Substitutions in a nanobody against Immunity protein 50

The starting design is a nanobody (VHH) directed at Immunity protein 50 from Gammaproteobacteria, and it has no reliably defined position on that target. All structures and binding outcomes described here come from computation, not measurement.

Target sequence: MYWNELDGTILLSKVFSNPVKVEKIDLMDFCVKRDGPTIIIRFDLIGQVPDLPPKKWGNFNRCQCGINCSGVYNLLVKNIKCSMVCNVEISLGDQNKIHLFSEDGDVEISFHCEHIQFTGPNVYLSE

Starting nanobody: EVQLVESGGGLVQPGGSLRLSCAASGFTSRIDVMAWYRQAPGKGRELVAGINRGGNTFYADSVKGRFTISRDNAKNTLYLQMNSLRPEDTAVYYCAALSKEDDENLGKVHWGQGTLVTVSS

The two are predicted to dock like this:
Amino acid sequence: MYWNELDGTILLSKVFSNPVKVEKIDLMDFCVKRDGPTIIIRFDLIGQVPDLPPKKWGNFNRCQCGINCSGVYNLLVKNIKCSMVCNVEISLGDQNKIHLFSEDGDVEISFHCEHIQFTGPNVYLSE
Amino acid sequence: EVQLVESGGGLVQPGGSLRLSCAASGFTSRIDVMAWYRQAPGKGRELVAGINRGGNTFYADSVKGRFTISRDNAKNTLYLQMNSLRPEDTAVYYCAALSKEDDENLGKVHWGQGTLVTVSS
Repeated sequence: MYWNELDGTILLSKVFSNPVKVEKIDLMDFCVKRDGPTIIIRFDLIGQVPDLPPKKWGNFNRCQCGINCSGVYNLLVKNIKCSMVCNVEISLGDQNKIHLFSEDGDVEISFHCEHIQFTGPNVYLSE
Repeated sequence: EVQLVESGGGLVQPGGSLRLSCAASGFTSRIDVMAWYRQAPGKGRELVAGINRGGNTFYADSVKGRFTISRDNAKNTLYLQMNSLRPEDTAVYYCAALSKEDDENLGKVHWGQGTLVTVSS
């Protein structure tokens, strides 16, 4: 499964020469809104930054992306921590399923949704 | 005016083939990425295949080995060869293009109106 398979990914396909595999993320923000219902997730890719960036992006070592999930149901959340490196599993189909989980099983977020819209990528420099 | 016009959709039996075309016109700057997306009734839009400026191609897992994307830069035309079609390939297929813009990092995404592909016995 590749992030490029989601709606809203043509810019991702511009700045990465190869498709970006759905694997681990560094989860930055997790927001649940009653309107929709909607879940908004922001995360950094782990070990992956654009290899075909526009010149005006300058220096960077991090790449932030997001997903906006609409028509959400069956939300389960197990734990929240200051550091949330998660494995990601996404199943597209009649019902989209999203599953985020840490290696040690201490963090788990799962839900279903009707539509997933990819956002970003945005790059930045972190020391 | 920028236009993307899809053609080649239609009704086909399972196991059949279709070739989609997308003619791009009115672009004043280089087209950096072209892609095919599809939307089945009641579902979200998803990528089918894309091709970047360097000619690198990428495919959704569901179509790998059956679909082939190609681009004729001289004609500004994007193609999708669809073989071994299945009922689950039934969707409206959209052409998308990302043009380079000098004053924006992200460029602007342009969409066609779509062409319907129906795979049914």

Residues are numbered sequentially along each chain, not by an antibody scheme. Every substitution is in the nanobody, and each mutant is built from and compared with the best design so far, the incumbent.

Leu98Asn, in CDR3, is predicted to boost binding. The leucine's contacts cannot be assigned because the starting placement is uncertain, but Asn98 forms a hydrogen bond to Lys14 in a target helix. An amide oxygen can accept a hydrogen bond from lysine, which a leucine side chain cannot do, and this probably helps locate the loop. The mutant becomes the incumbent.

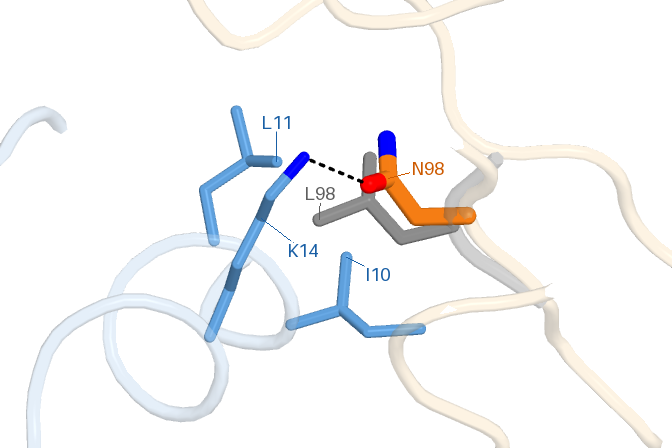
Leu98Asn is shown with the old side chain in gray, the new one in orange, and target Ile10, Leu11 and Lys14 in blue. Dashes in these pictures mark polar contacts in a single prediction; the discussion ignores those that don't recur across predictions.

Asp103Tyr, also in CDR3, is computed to be strongly unfavorable. The aspartate only grazes target Lys56, yet with tyrosine the nanobody has no dependable placement. So light a contact does not explain the loss, though removing a negative charge near a lysine or disturbing the loop's shape may contribute.

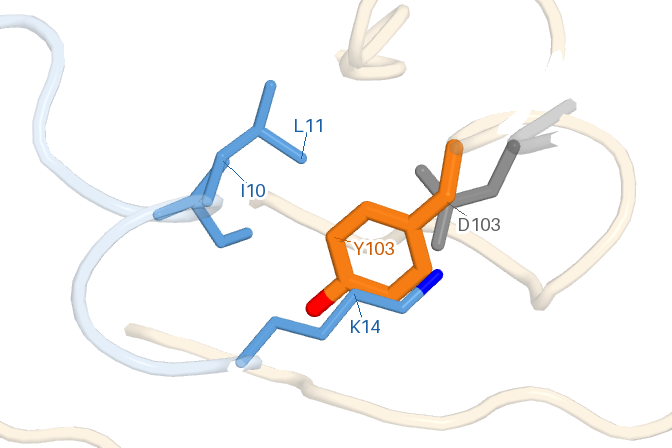
Asp103Tyr is overlaid on the incumbent's pose, with target Ile10, Leu11 and Lys14.

The CDR3 pair Leu106Phe/Gly107Arg is predicted to diminish binding greatly. In the incumbent, Leu106 rests against target Leu11 and Trp57, while the neighboring glycine brushes Leu11. The mutant cannot be placed with confidence. Both substitutions add bulk beside a hydrophobic patch, and arginine also brings a charge, but the pair does not separate these effects.

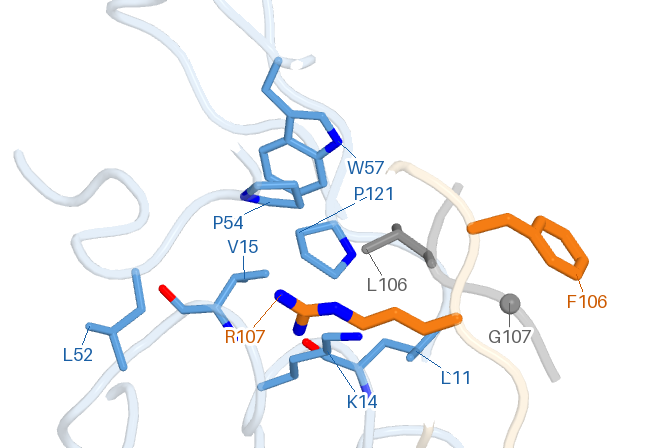
Leu106Phe/Gly107Arg is overlaid on the incumbent's pose, among target residues including Leu11, Pro54 and Trp57.

Leu106Phe alone is also computed to be highly unfavorable. The leucine's packing against target Leu11 and Trp57 again gives way to an uncertain pose, so this substitution is enough to do the damage. Phenylalanine is hydrophobic too, which suggests that the patch selects for shape and accommodates a branched side chain better than a flat ring.

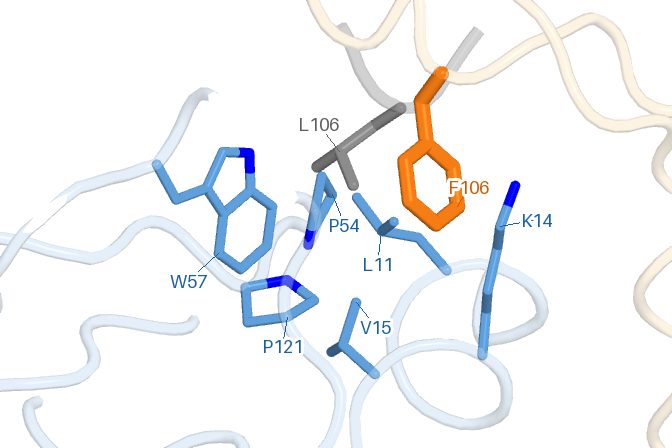
Leu106Phe is shown with target Leu11, Lys14, Val15, Pro54, Trp57 and Pro121.

In CDR1, Asp32Gln/Val33Asp is predicted to diminish binding sharply. Binder Asp32 lies against target Lys14 and forms a salt bridge with it, while binder Val33 sits on Ile10, Ser13 and Lys14 of the target. The mutant has no settled orientation. It neutralizes one of the lysine's partners and puts a charge where a nonpolar side chain was packed, and either could be costly.

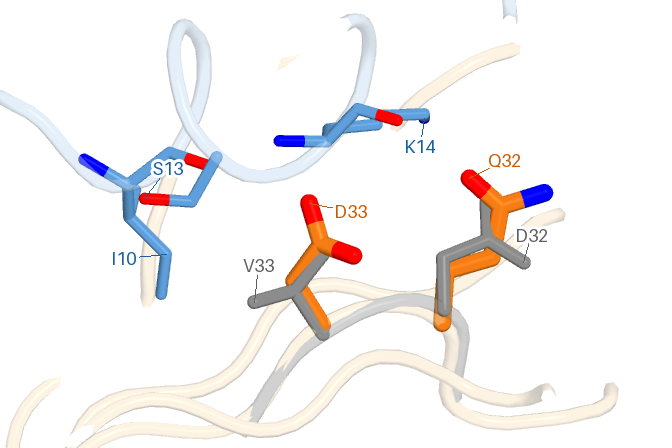
Asp32Gln/Val33Asp is overlaid on the incumbent's pose, with target Ile10, Ser13 and Lys14.

Asp32Glu is computed to be very unfavorable. Glutamate keeps the charge that aspartate uses to pair with target Lys14, but the complex is no longer well defined. Charge alone therefore seems insufficient. The extra methylene may misplace the carboxylate or make it too mobile.

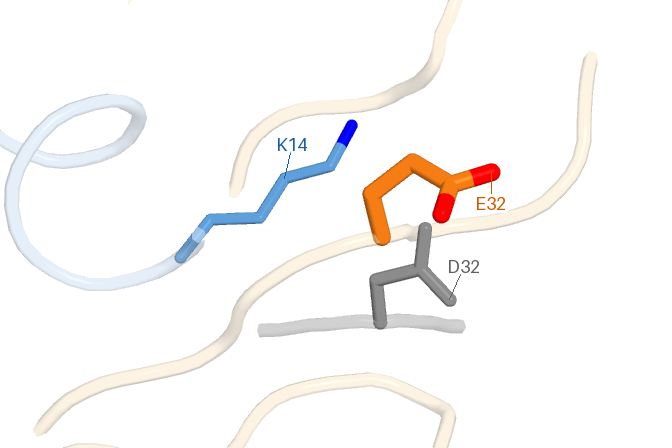
Asp32Glu is shown beside target Lys14.

Val33Trp/Phe58Asn, spanning CDR1 and CDR2, is predicted to diminish binding severely. Before the change, the valine meets target Ile10, Ser13 and Lys14, and the phenylalanine covers target Asn4, Ser13 and Pro19. Afterward no reliable pose emerges. Tryptophan may crowd the helix, and asparagine gives up a broad packing surface, but their shares of the loss are unknown.

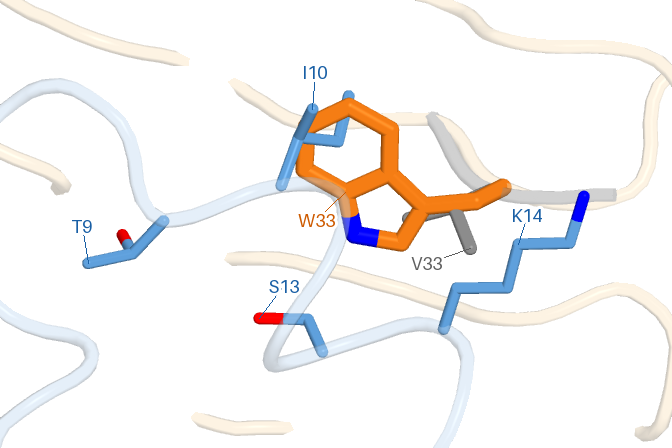
Val33Trp is overlaid on the incumbent's pose, with target Thr9, Ile10, Ser13 and Lys14.

For Val33Ala, the computed effect is strongly unfavorable. The nanobody's position becomes uncertain, probably because a lone methyl group cannot fill the space that valine occupies against target Ile10, Ser13 and Lys14. The aspartate and tryptophan mutants also fit a preference for a medium-sized nonpolar residue here, although each carries a second substitution.

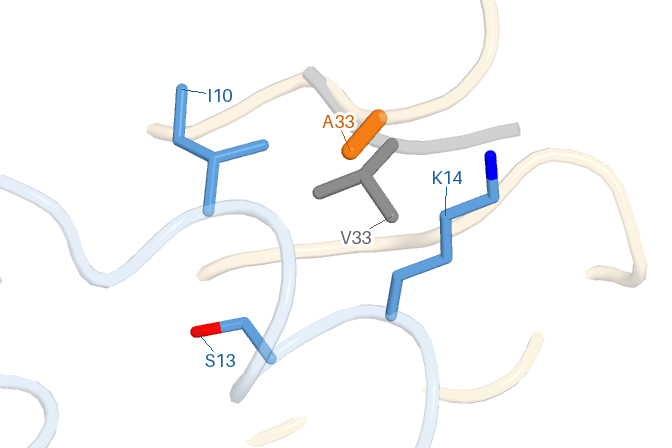
Val33Ala is shown with target Ile10, Ser13 and Lys14.

Asp32Tyr/Leu106Met is predicted to diminish binding by a wide margin. Tyrosine cannot reproduce the salt bridge to target Lys14, and methionine replaces the branched side chain on target Leu11 and Trp57 with a more flexible one. The mutant lacks a trustworthy pose, and neither substitution can be singled out.

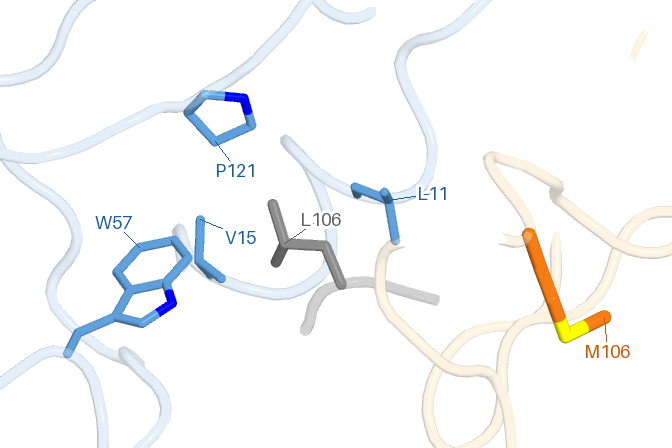
Leu106Met is overlaid on the incumbent's pose, with target Leu11, Val15, Trp57 and Pro121.

Glu104Asp, in CDR3, is computed to be favorable. The glutamate forms a salt bridge with Lys56 in a target loop, whereas the aspartate packs against that lysine. Binder Asn98 also gains packing against target Lys14. The shorter side chain may let CDR3 settle closer while remaining acidic. This substitution joins Leu98Asn in the incumbent.

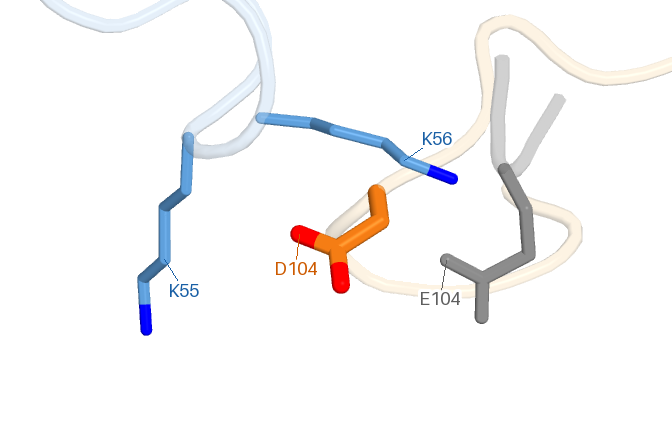
Glu104Asp is shown with target Lys55 and Lys56, the earlier binder overlaid on the new pose.

Asn56Arg/Lys100Ser, in CDR2 and CDR3, is predicted to boost binding greatly. Binder Arg56 keeps the asparagine's hydrogen bond to the backbone of target Ser17 and adds one to target Asn18. Binder Lys100 only skims target Lys14, whereas serine hydrogen-bonds to it and presumably relieves repulsion between like charges. Elsewhere, binder Asp103 and Asp104 gain backbone-to-backbone hydrogen bonds with target Lys55 and Lys56, respectively. Binder Asp32 stops packing against Lys14, and binder Asn52 loses its bond to the Ser17 backbone. The credit cannot be divided, and both substitutions are carried forward.

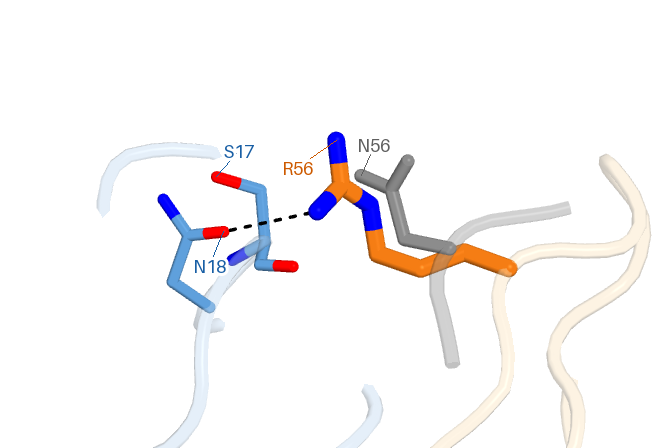
Asn56Arg is shown with target Ser17 and Asn18.

Ser100Ala/Asn105Asp, within CDR3, is computed to be highly unfavorable. The nanobody adopts a different pose, in which Ala100 merely brushes target Ile10 and the serine's hydrogen bond to target Lys14 is gone. Binder Asn105 lightly touches target Lys14, Pro54 and Lys56, but the aspartate replacing it finds no consistent partner. This mutant alone cannot show which substitution moves the nanobody.

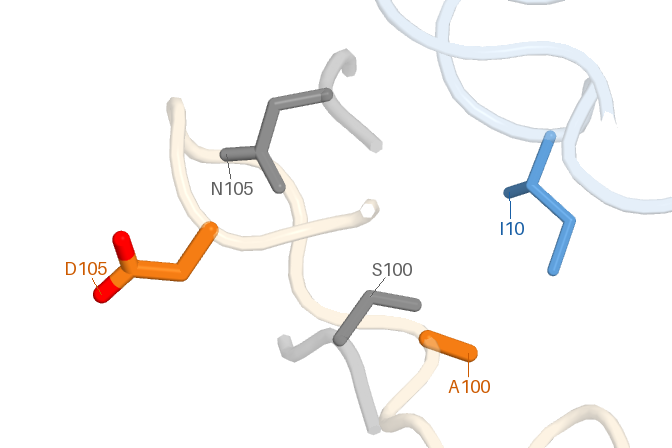
Ser100Ala/Asn105Asp is shown with target Ile10, the earlier binder overlaid on the new pose.

Taken by itself, Ser100Ala is predicted to diminish binding sharply. Alanine again trades the hydrogen bond to target Lys14 for a glancing contact with Ile10. The pose shifts, binder Arg56 loses its bonds to target Ser17 and Asn18, and binder Asp104 loses its backbone bond to target Lys56. In this incumbent, the serine hydroxyl appears to help align distant parts of the interface.

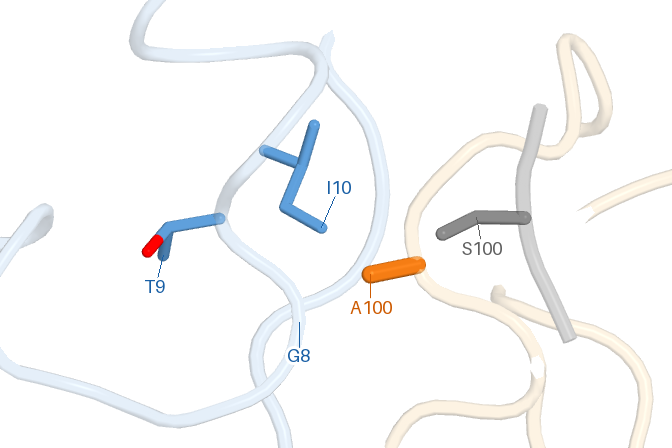
Ser100Ala is shown with target Gly8, Thr9 and Ile10, the earlier binder overlaid on the new pose.

Back in CDR1, Asp32Ile is computed to be strongly unfavorable. Isoleucine cannot form the aspartate's salt bridge with target Lys14, and the nanobody loses its defined placement. Every replacement tried here, alone or paired, fares badly, which suggests that both the charge and the short reach of aspartate matter.

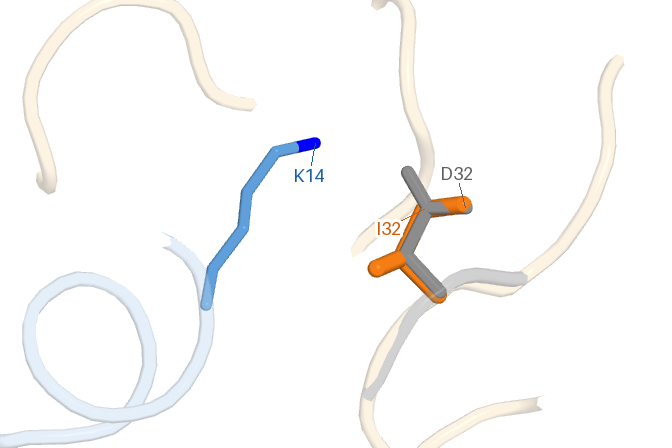
Asp32Ile is overlaid on the incumbent's pose, beside target Lys14.

Asn98Asp/Asn105Asp, within CDR3, is predicted to boost binding. At binder position 98, the hydrogen bond to target Lys14 becomes a salt bridge with packing, and position 105 goes from light contacts to resting against target Lys56. Binder Asp32 regains packing against Lys14, and binder Asp104 now lies against target Lys55. In exchange, binder Ser100 and Leu106 give up their hydrogen bond and packing with Lys14, respectively, and binder Asp103 loses its backbone bond to Lys55. Extra negative charge plausibly suits these lysines, and Asp98 may take over the serine's anchoring role, though neither substitution is tested alone. Both enter the incumbent.

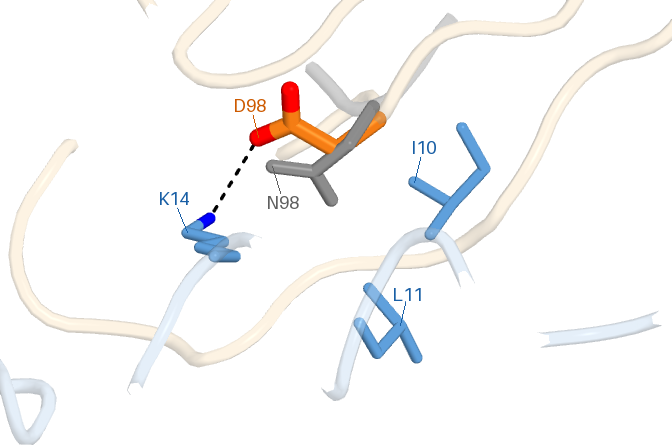
Asn98Asp is shown with target Ile10, Leu11 and Lys14.

Arg53Lys/Lys108Tyr, in CDR2 and CDR3, is computed to be unfavorable. Neither residue at binder position 53 makes a lasting contact with the target, and the tyrosine loses the lysine's faint touch on target Leu11. These contacts do not explain the decline, and the incumbent stays.

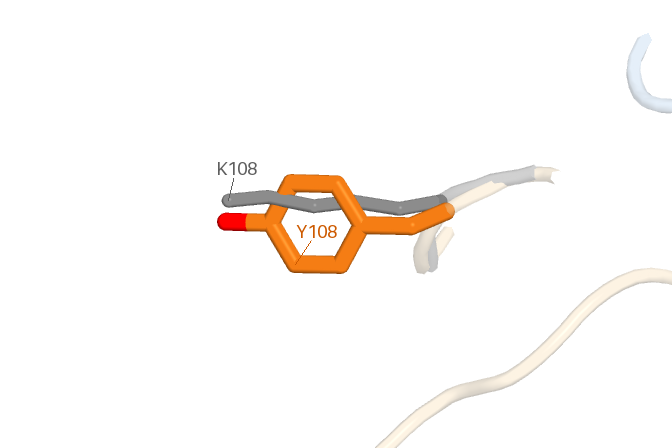
Lys108Tyr is shown with no target residue near enough to draw.

The best design overall carries Asn56Arg/Leu98Asp/Lys100Ser/Glu104Asp/Asn105Asp. It is predicted to bind far better than the start, and its interface is modelled with confidence.

Final nanobody: EVQLVESGGGLVQPGGSLRLSCAASGFTSRIDVMAWYRQAPGKGRELVAGINRGGRTFYADSVKGRFTISRDNAKNTLYLQMNSLRPEDTAVYYCAADSSEDDDDLGKVHWGQGTLVTVSS

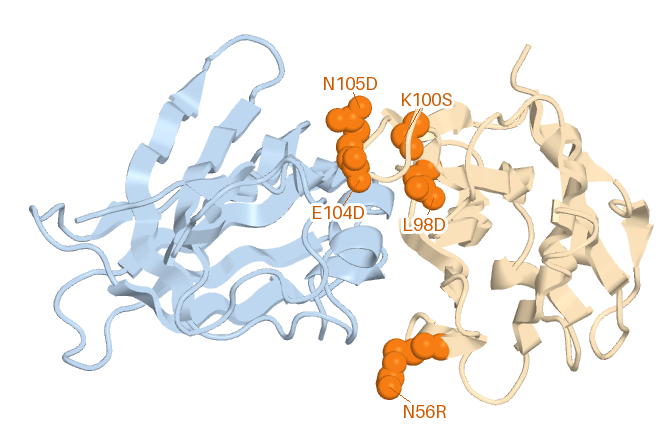
The whole final complex is shown with the target in pale blue, the binder in pale orange, and side chains that differ from the start as orange spheres.

The predictions favor a binder that meets this target's lysines with short acidic side chains. Binder Asp32 and Asp98 form salt bridges with target Lys14, while binder Asp102, Asp104 and Asp105 engage the target loop bearing Lys55 and Lys56 through charge, packing and backbone hydrogen bonds. They also favor a small polar serine at binder position 100, together with an arginine at 56 that reaches target Ser17 and Asn18.

The favored nonpolar contacts appear to depend on fit: binder Val33 against the helix around target Ile10, Leu106 against target Leu11, Pro54 and Trp57, and Phe58 against target Asn4 and Pro19. The binder's framework adds contacts that no mutant tests, including Tyr37 on target Asp7 and Ile10, and salt bridges from Lys43 and Arg45 to target Asp94 and Asp7, respectively. The predictions argue against lengthening or neutralizing binder Asp32, shrinking Val33, putting phenylalanine at 106, or removing the hydroxyl at 100 while it holds target Lys14. On the weaker evidence of paired substitutions, they also disfavor bulk or charge at binder position 33.